# Side-chain edits in a nanobody against elicitin

The target, an elicitin from Peronosporaceae: MKTFAYAAAAAVACLATQTAAYDETTVCPSSETAKLLALAADPYLSSCQTASGYTFVPPSAYPTEAQVLLMCLTSDCYSLISDLLALDPSDCVIDFGTVKINVLELADSFLPNCTALGFSA

The starting nanobody, numbered sequentially along its chain: QLQLVESGGGLVQPGGSLRLSCEASGFTVSDNFMGWYRQAPGKQRELVAFINILGVTLYADSVKGRFTISRDNAKNTVYLQMNSLRPEDTAIYYCAKHPPRDPGDYDPGDTYWGKGTPVTVSS

Backbone model:
Amino acid sequence: MKTFAYAAAAAVACLATQTAAYDETTVCPSSETAKLLALAADPYLSSCQTASGYTFVPPSAYPTEAQVLLMCLTSDCYSLISDLLALDPSDCVIDFGTVKINVLELADSFLPNCTALGFSA
Amino acid sequence: QLQLVESGGGLVQPGGSLRLSCEASGFTVSDNFMGWYRQAPGKQRELVAFINILGVTLYADSVKGRFTISRDNAKNTVYLQMNSLRPEDTAIYYCAKHPPRDPGDYDPGDTYWGKGTPVTVSS
Repeated sequence: MKTFAYAAAAAVACLATQTAAYDETTVCPSSETAKLLALAADPYLSSCQTASGYTFVPPSAYPTEAQVLLMCLTSDCYSLISDLLALDPSDCVIDFGTVKINVLELADSFLPNCTALGFSA
Repeated sequence: QLQLVESGGGLVQPGGSLRLSCEASGFTVSDNFMGWYRQAPGKQRELVAFINILGVTLYADSVKGRFTISRDNAKNTVYLQMNSLRPEDTAIYYCAKHPPRDPGDYDPGDTYWGKGTPVTVSS
């Protein structure tokens, strides 16, 4: 019996949590896009994007599991996410044309995702 | 002195299988985060598979269901079983050690890389 293996699969799915916790349909006002553009001048952005292969400004998708792992292996990514959270993003989606991304969800999920991969919080 | 020695690469037909080995010395594989990466000509090195100290694994989407990372602690060796190989899997495959550090102290420069083992998938 894999009683807690269910929890791992349920955590990966994140369906109930993501649906209940974050708004995936309401488009953010333009003031939220300005917060993300402010990240373009963040001193940790370049090194984190290079190490992870993920582009934050502008993004074309949510990070893959592999990109999240590489972020967890990069100290500047922790600093960048901390700076992103300090911009106080709202619970809404920014429409980048090819993808809609809830920046609060992206930023809030980082430390829990690293913990699930075996990194300390 | 730390060493990572990859072996098991070679030429294989599409649909075939290979098992890569990464024998470590100078440290214990089960005390470290270990990974397999690959680099195709003209491309950036990319993650293939990862295993942490607790045995939790992660795979790139392109290899999920086909590749399996494992380790044999008695032999201090990490493996990559590659099944259903495709031409796009052609690359030099590298074993990597990521040292355990406090959260936020990890840096790409702290990764220790093996010399690589070439894999060619071609008819």

Every structure and binding outcome described here was predicted by computation, and none was measured.

## 1. Y106K

Y106K was predicted to bind worse than the starting design. In the binder's CDR3 loop, Y106 had rested against target L73 and F119 while its backbone hydrogen-bonded to target S75. The mutant could not be placed reliably, and charged lysine probably suited that hydrophobic patch poorly.

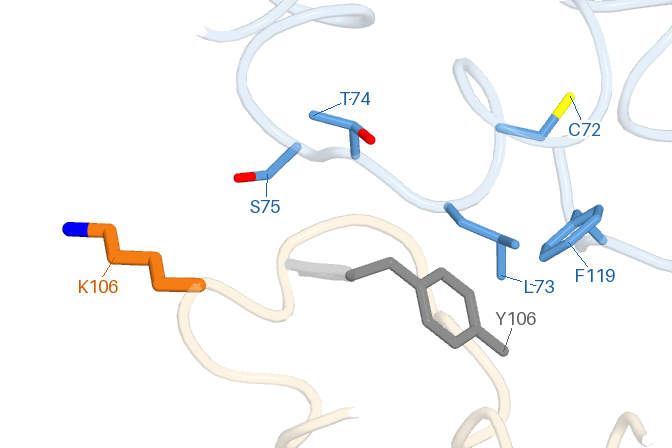
Y106K laid onto the earlier design's pose, with the old side chain gray, the new one orange, and target residues including L73, S75 and F119 blue. Here and below, any dashes link polar atoms that lie close in one sampled model; the text counts only contacts that most of the models share.

## 2. G104Y

Under G104Y, predicted affinity fell. This CDR3 glycine had only grazed target S75 and Y78. With tyrosine, the binding arrangement became uncertain, perhaps because a rigid ring was hard to accommodate there.

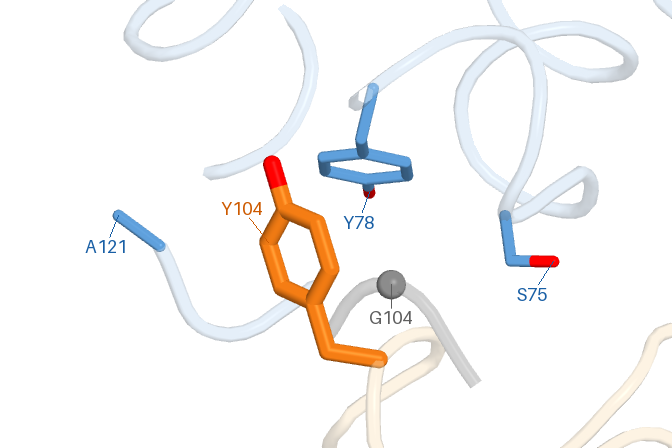
G104Y beside target S75, Y78 and A121.

## 3. P103V

With P103V in place, modelled binding improved, making this the best design so far. In CDR3, proline had contacted target S120 and A121. Valine kept these, added target Y78, L111 and F119, and formed a backbone hydrogen bond with S120, although binder F50 lost contact with F119. Unlike proline, valine has a backbone NH and a branched hydrophobic side chain, and either may have helped.

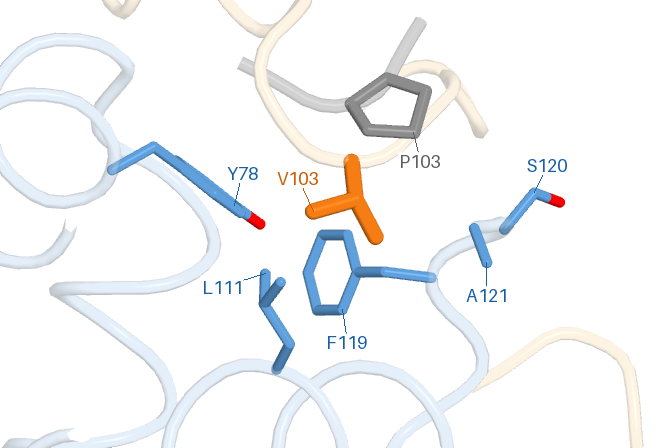
P103V among target Y78, L111, F119, S120 and A121.

## 4. F33I

Carrying F33I, the binder was expected to fall far short of the best design so far. F33 in CDR1 had lain against target G118 and F119, and the mutant found no dependable placement. Glycine leaves the backbone accessible, offering a surface that a flat ring probably covered better than branched isoleucine.

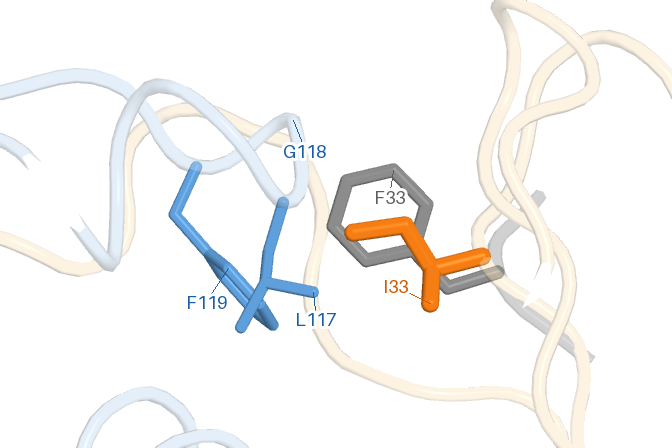
F33I near target L117, G118 and F119.

## 5. D102T

For D102T, the computed binding outlook was about neutral, and the edit was not kept. The CDR3 aspartate had brushed target S120, and threonine made similarly faint contact with S120 and A121. The negative charge seemed to matter little.

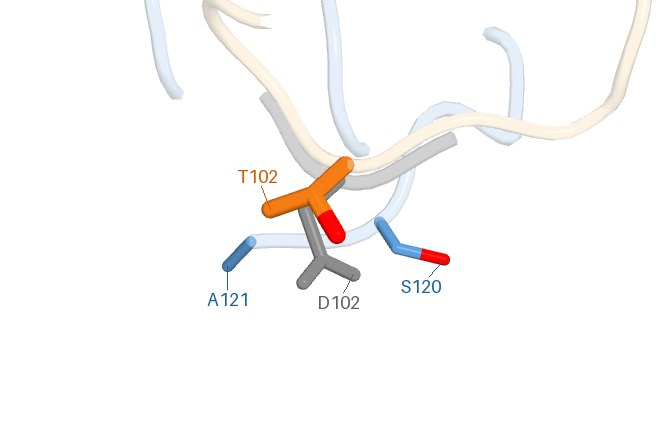
D102T beside target S120 and A121.

## 6. G104T

G104T ranked below the best design so far in predicted binding. Glycine's light touch on target S75 and Y78 gave way to no lasting contact, although binder F50 regained target F119. Threonine branches close to the backbone and may have constrained the loop without gripping anything in return.

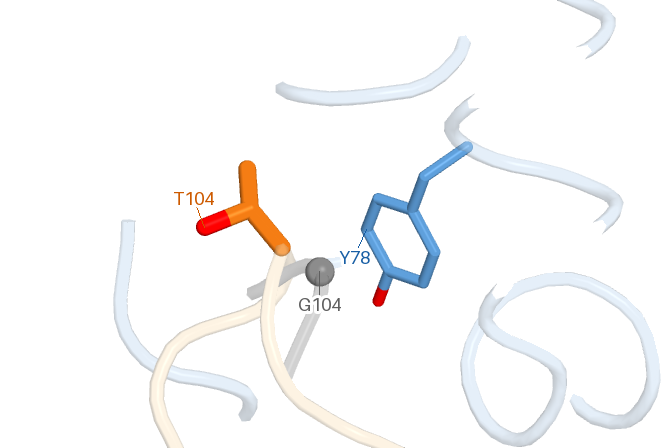
G104T near target Y78.

## 7. H98I

Under H98I, predicted affinity dropped sharply. H98 in CDR3 had leaned on target L73, and the mutant's position was unresolved. A hydrophobic replacement might seem a natural partner for leucine, but histidine's flat shape or polar nitrogens apparently supplied something isoleucine lacked.

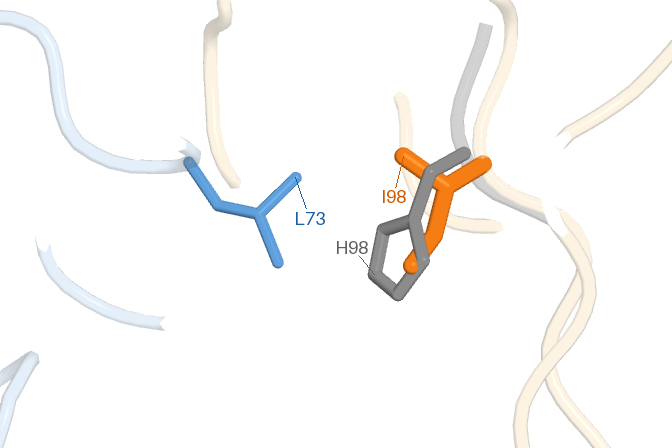
H98I beside target L73.

## 8. R101K

With R101K in place, the binder was predicted to bind better, and the edit joined P103V in the best design so far. This CDR3 arginine had skimmed target F119 and S120, while lysine, also positive, skimmed only S120. Elsewhere, binder F50 regained target F119 and binder P108 lost target T74. These shifts did not clearly explain the gain.

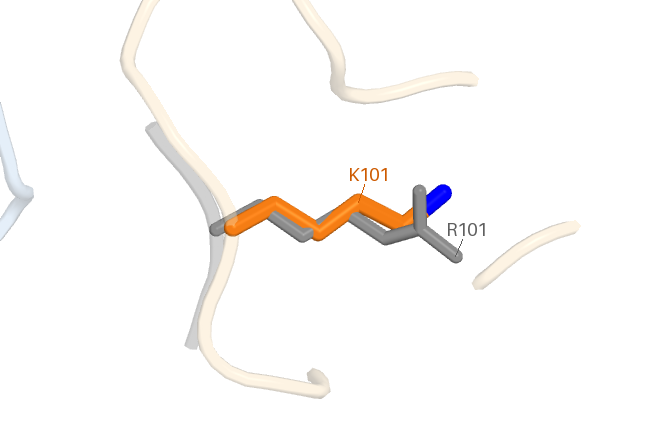
R101K, with no target residue close enough to be drawn.

## 9. L58A

The L58A mutant was expected to trail the best design so far by a wide margin. L58 in CDR2 had nestled among the target's helical residues E65, A66, L69 and L117. Alanine was probably too short to fill that space, and no reliable complex emerged.

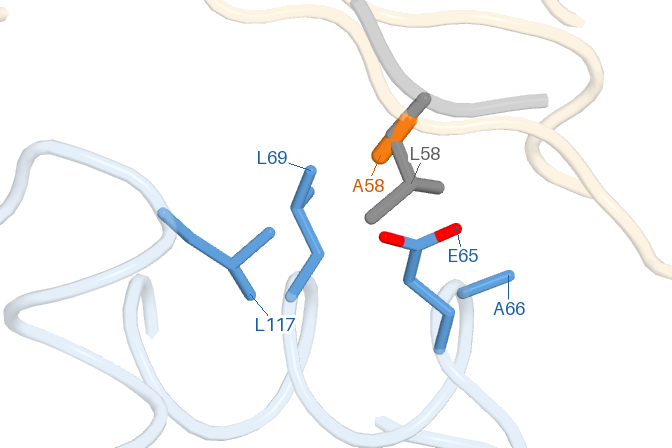
L58A among target E65, A66, L69 and L117.

## 10. G104R

For G104R, the computed binding outlook was positive, and the edit was carried forward with P103V and R101K. Where glycine had hardly reached the target, arginine lay against target Y78 and hydrogen-bonded to the backbone of target A121. Its long, flexible stem and polar tip may explain why it fared differently from tyrosine and threonine. Meanwhile, binder V103 gained target C72 and gave up packing against Y78, L111 and S120.

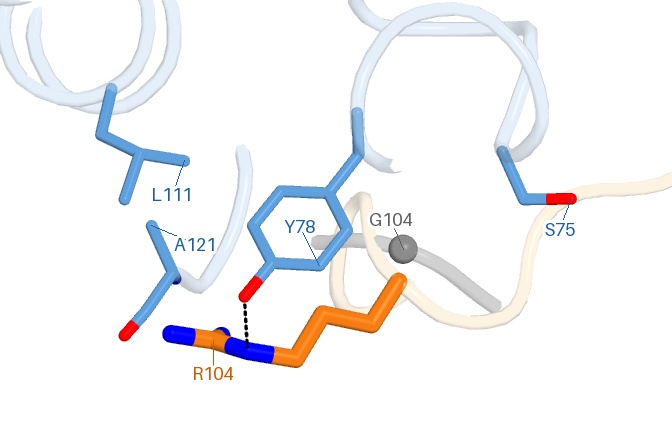
G104R with target S75, Y78, L111 and A121.

## 11. L58M

L58M roughly matched the best design so far in predicted binding, so leucine stayed. Methionine preserved the contacts with target E65, A66, L69 and L117, and binder framework residue L47 gained target L70. Read alongside L58A, this suggested that hydrophobic bulk mattered more than exact shape.

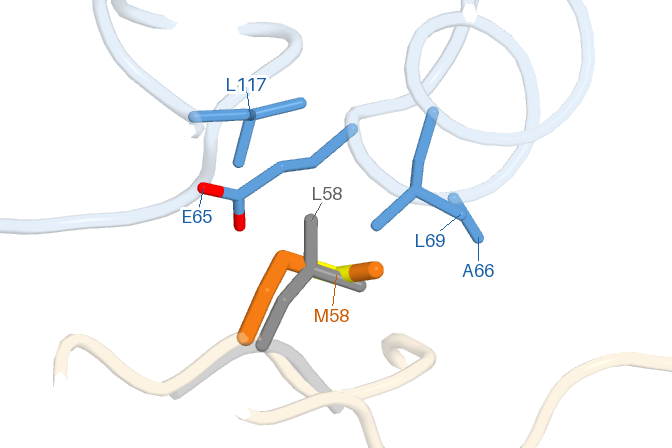
L58M among target E65, A66, L69 and L117.

## 12. H98G

Under H98G, modelled affinity fell steeply. Glycine removed the side chain that had met target L73, and the binder could not be positioned with confidence. Since isoleucine had also fared badly, the position seemed to need more than bulk alone.

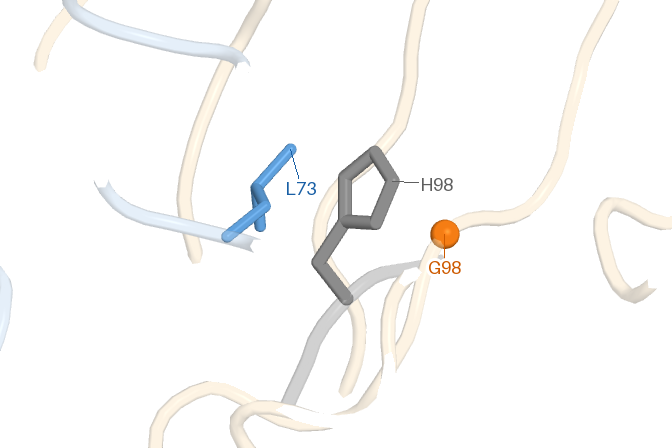
H98G beside target L73.

## 13. N52S

With N52S in place, predicted binding was about the same, and asparagine was retained. Serine at this CDR2 position kept the hydrogen bond to the backbone of target L117 but lost the packing against it, while binder L54 gained target G118. Either small polar side chain appeared adequate.

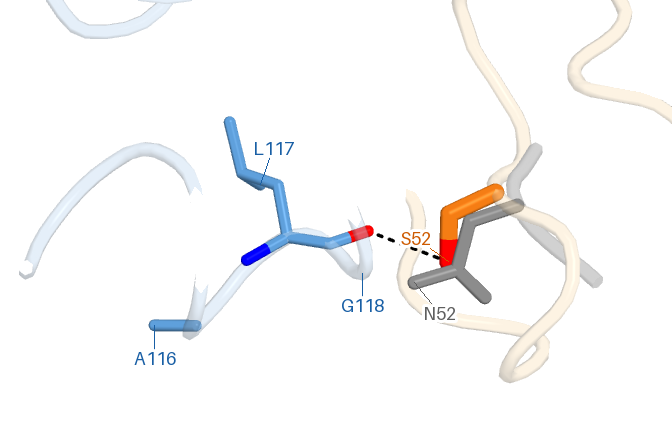
N52S near target A116, L117 and G118.

## 14. R104L

Carrying R104L, the binder was expected to perform far below the best design so far. Leucine lost arginine's packing against target Y78 and its hydrogen bond to target A121, and merely brushed target S75. Binder V103 returned to target Y78 and S120 and left C72. Hydrophobicity apparently could not replace arginine's reach and hydrogen bonding.

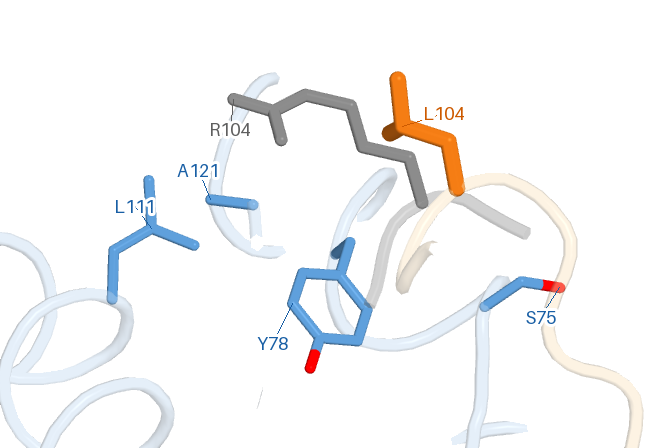
R104L with target S75, Y78, L111 and A121.

## 15. Y106V

For Y106V, the predicted binding outlook was strongly negative. Valine kept the contact with target L73 and the backbone hydrogen bonding to target S75, but no longer reached target F119. Binder V103 also traded target C72 for Y78. Together with Y106K, this suggested that the aromatic ring was valuable for spanning L73 and F119.

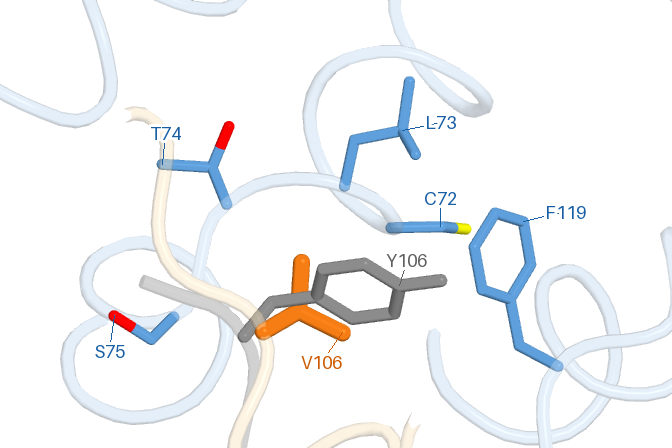
Y106V near target L73, S75 and F119.

## 16. V103W

V103W was predicted to bind far worse than the best design so far. Tryptophan kept target F119, A121 and the backbone hydrogen bond with S120. It added packing against target Y78, F110, L111 and S120, but lost C72 and C114. Touching more residues need not mean fitting better, and the large ring may have disturbed a seat that suited valine.

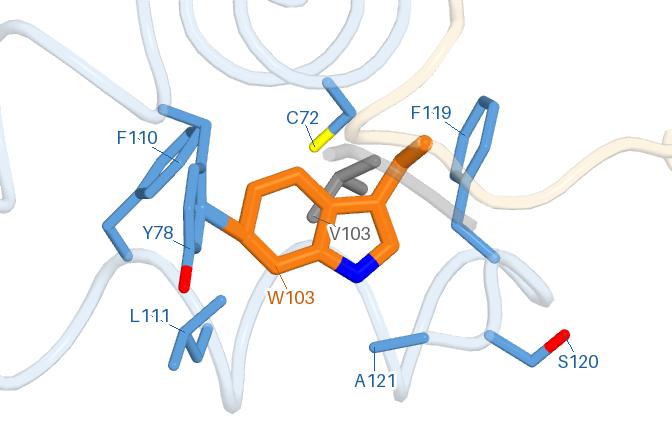
V103W among target residues including C72, Y78, F110, L111 and F119.

## 17. G109P

Under G109P, computed affinity declined greatly. Neither residue at this CDR3 position made sustained contact with the target. Yet binder Y106 lost target F119 and its backbone-to-backbone hydrogen bond with target S75, and binder V103 lost target C72. Proline restricts backbone angles, so it probably reshaped the loop that presented those residues.

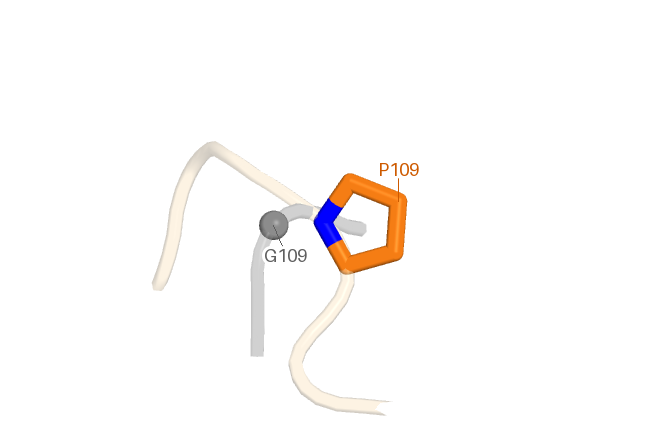
G109P, with no target residue close enough to be drawn.

## The best design and what the target favored

The best design overall carried P103V+R101K+G104R and was predicted to bind far better than the start.

Its sequence: QLQLVESGGGLVQPGGSLRLSCEASGFTVSDNFMGWYRQAPGKQRELVAFINILGVTLYADSVKGRFTISRDNAKNTVYLQMNSLRPEDTAIYYCAKHPPKDVRDYDPGDTYWGKGTPVTVSS

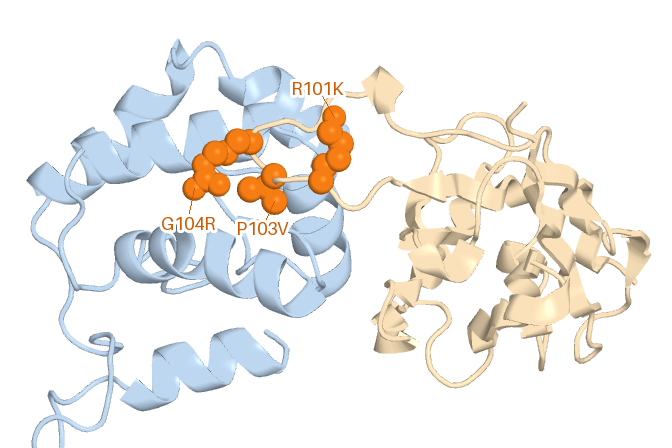
The whole final complex, with the target pale blue, the binder pale orange and the side chains changed by P103V+R101K+G104R as orange spheres.

The predictions favored a binder that covered the target's hydrophobic L69, L73, L117 and F119 with well-fitted side chains. On the binder, this meant aromatic F33 and Y106 around target F119, histidine at 98 against target L73, and leucine or methionine at 58. Binder L47 and F50 also met this surface but were never edited.

Hydrogen bonds to the target's backbone complemented that packing. The favored binder residues were compact valine at 103, long, hydrogen-bonding arginine at 104, and either asparagine or serine at 52. Lysine was preferred to arginine at 101 for unclear reasons, while 102 tolerated threonine.

The predictions argued against removing the binder's rings at 33, 98 or 106, shrinking 58 to alanine, enlarging 103 to tryptophan, or placing tyrosine, threonine or leucine at 104. They also disfavored proline at 109, where glycine seemed to let CDR3 take the shape this target preferred.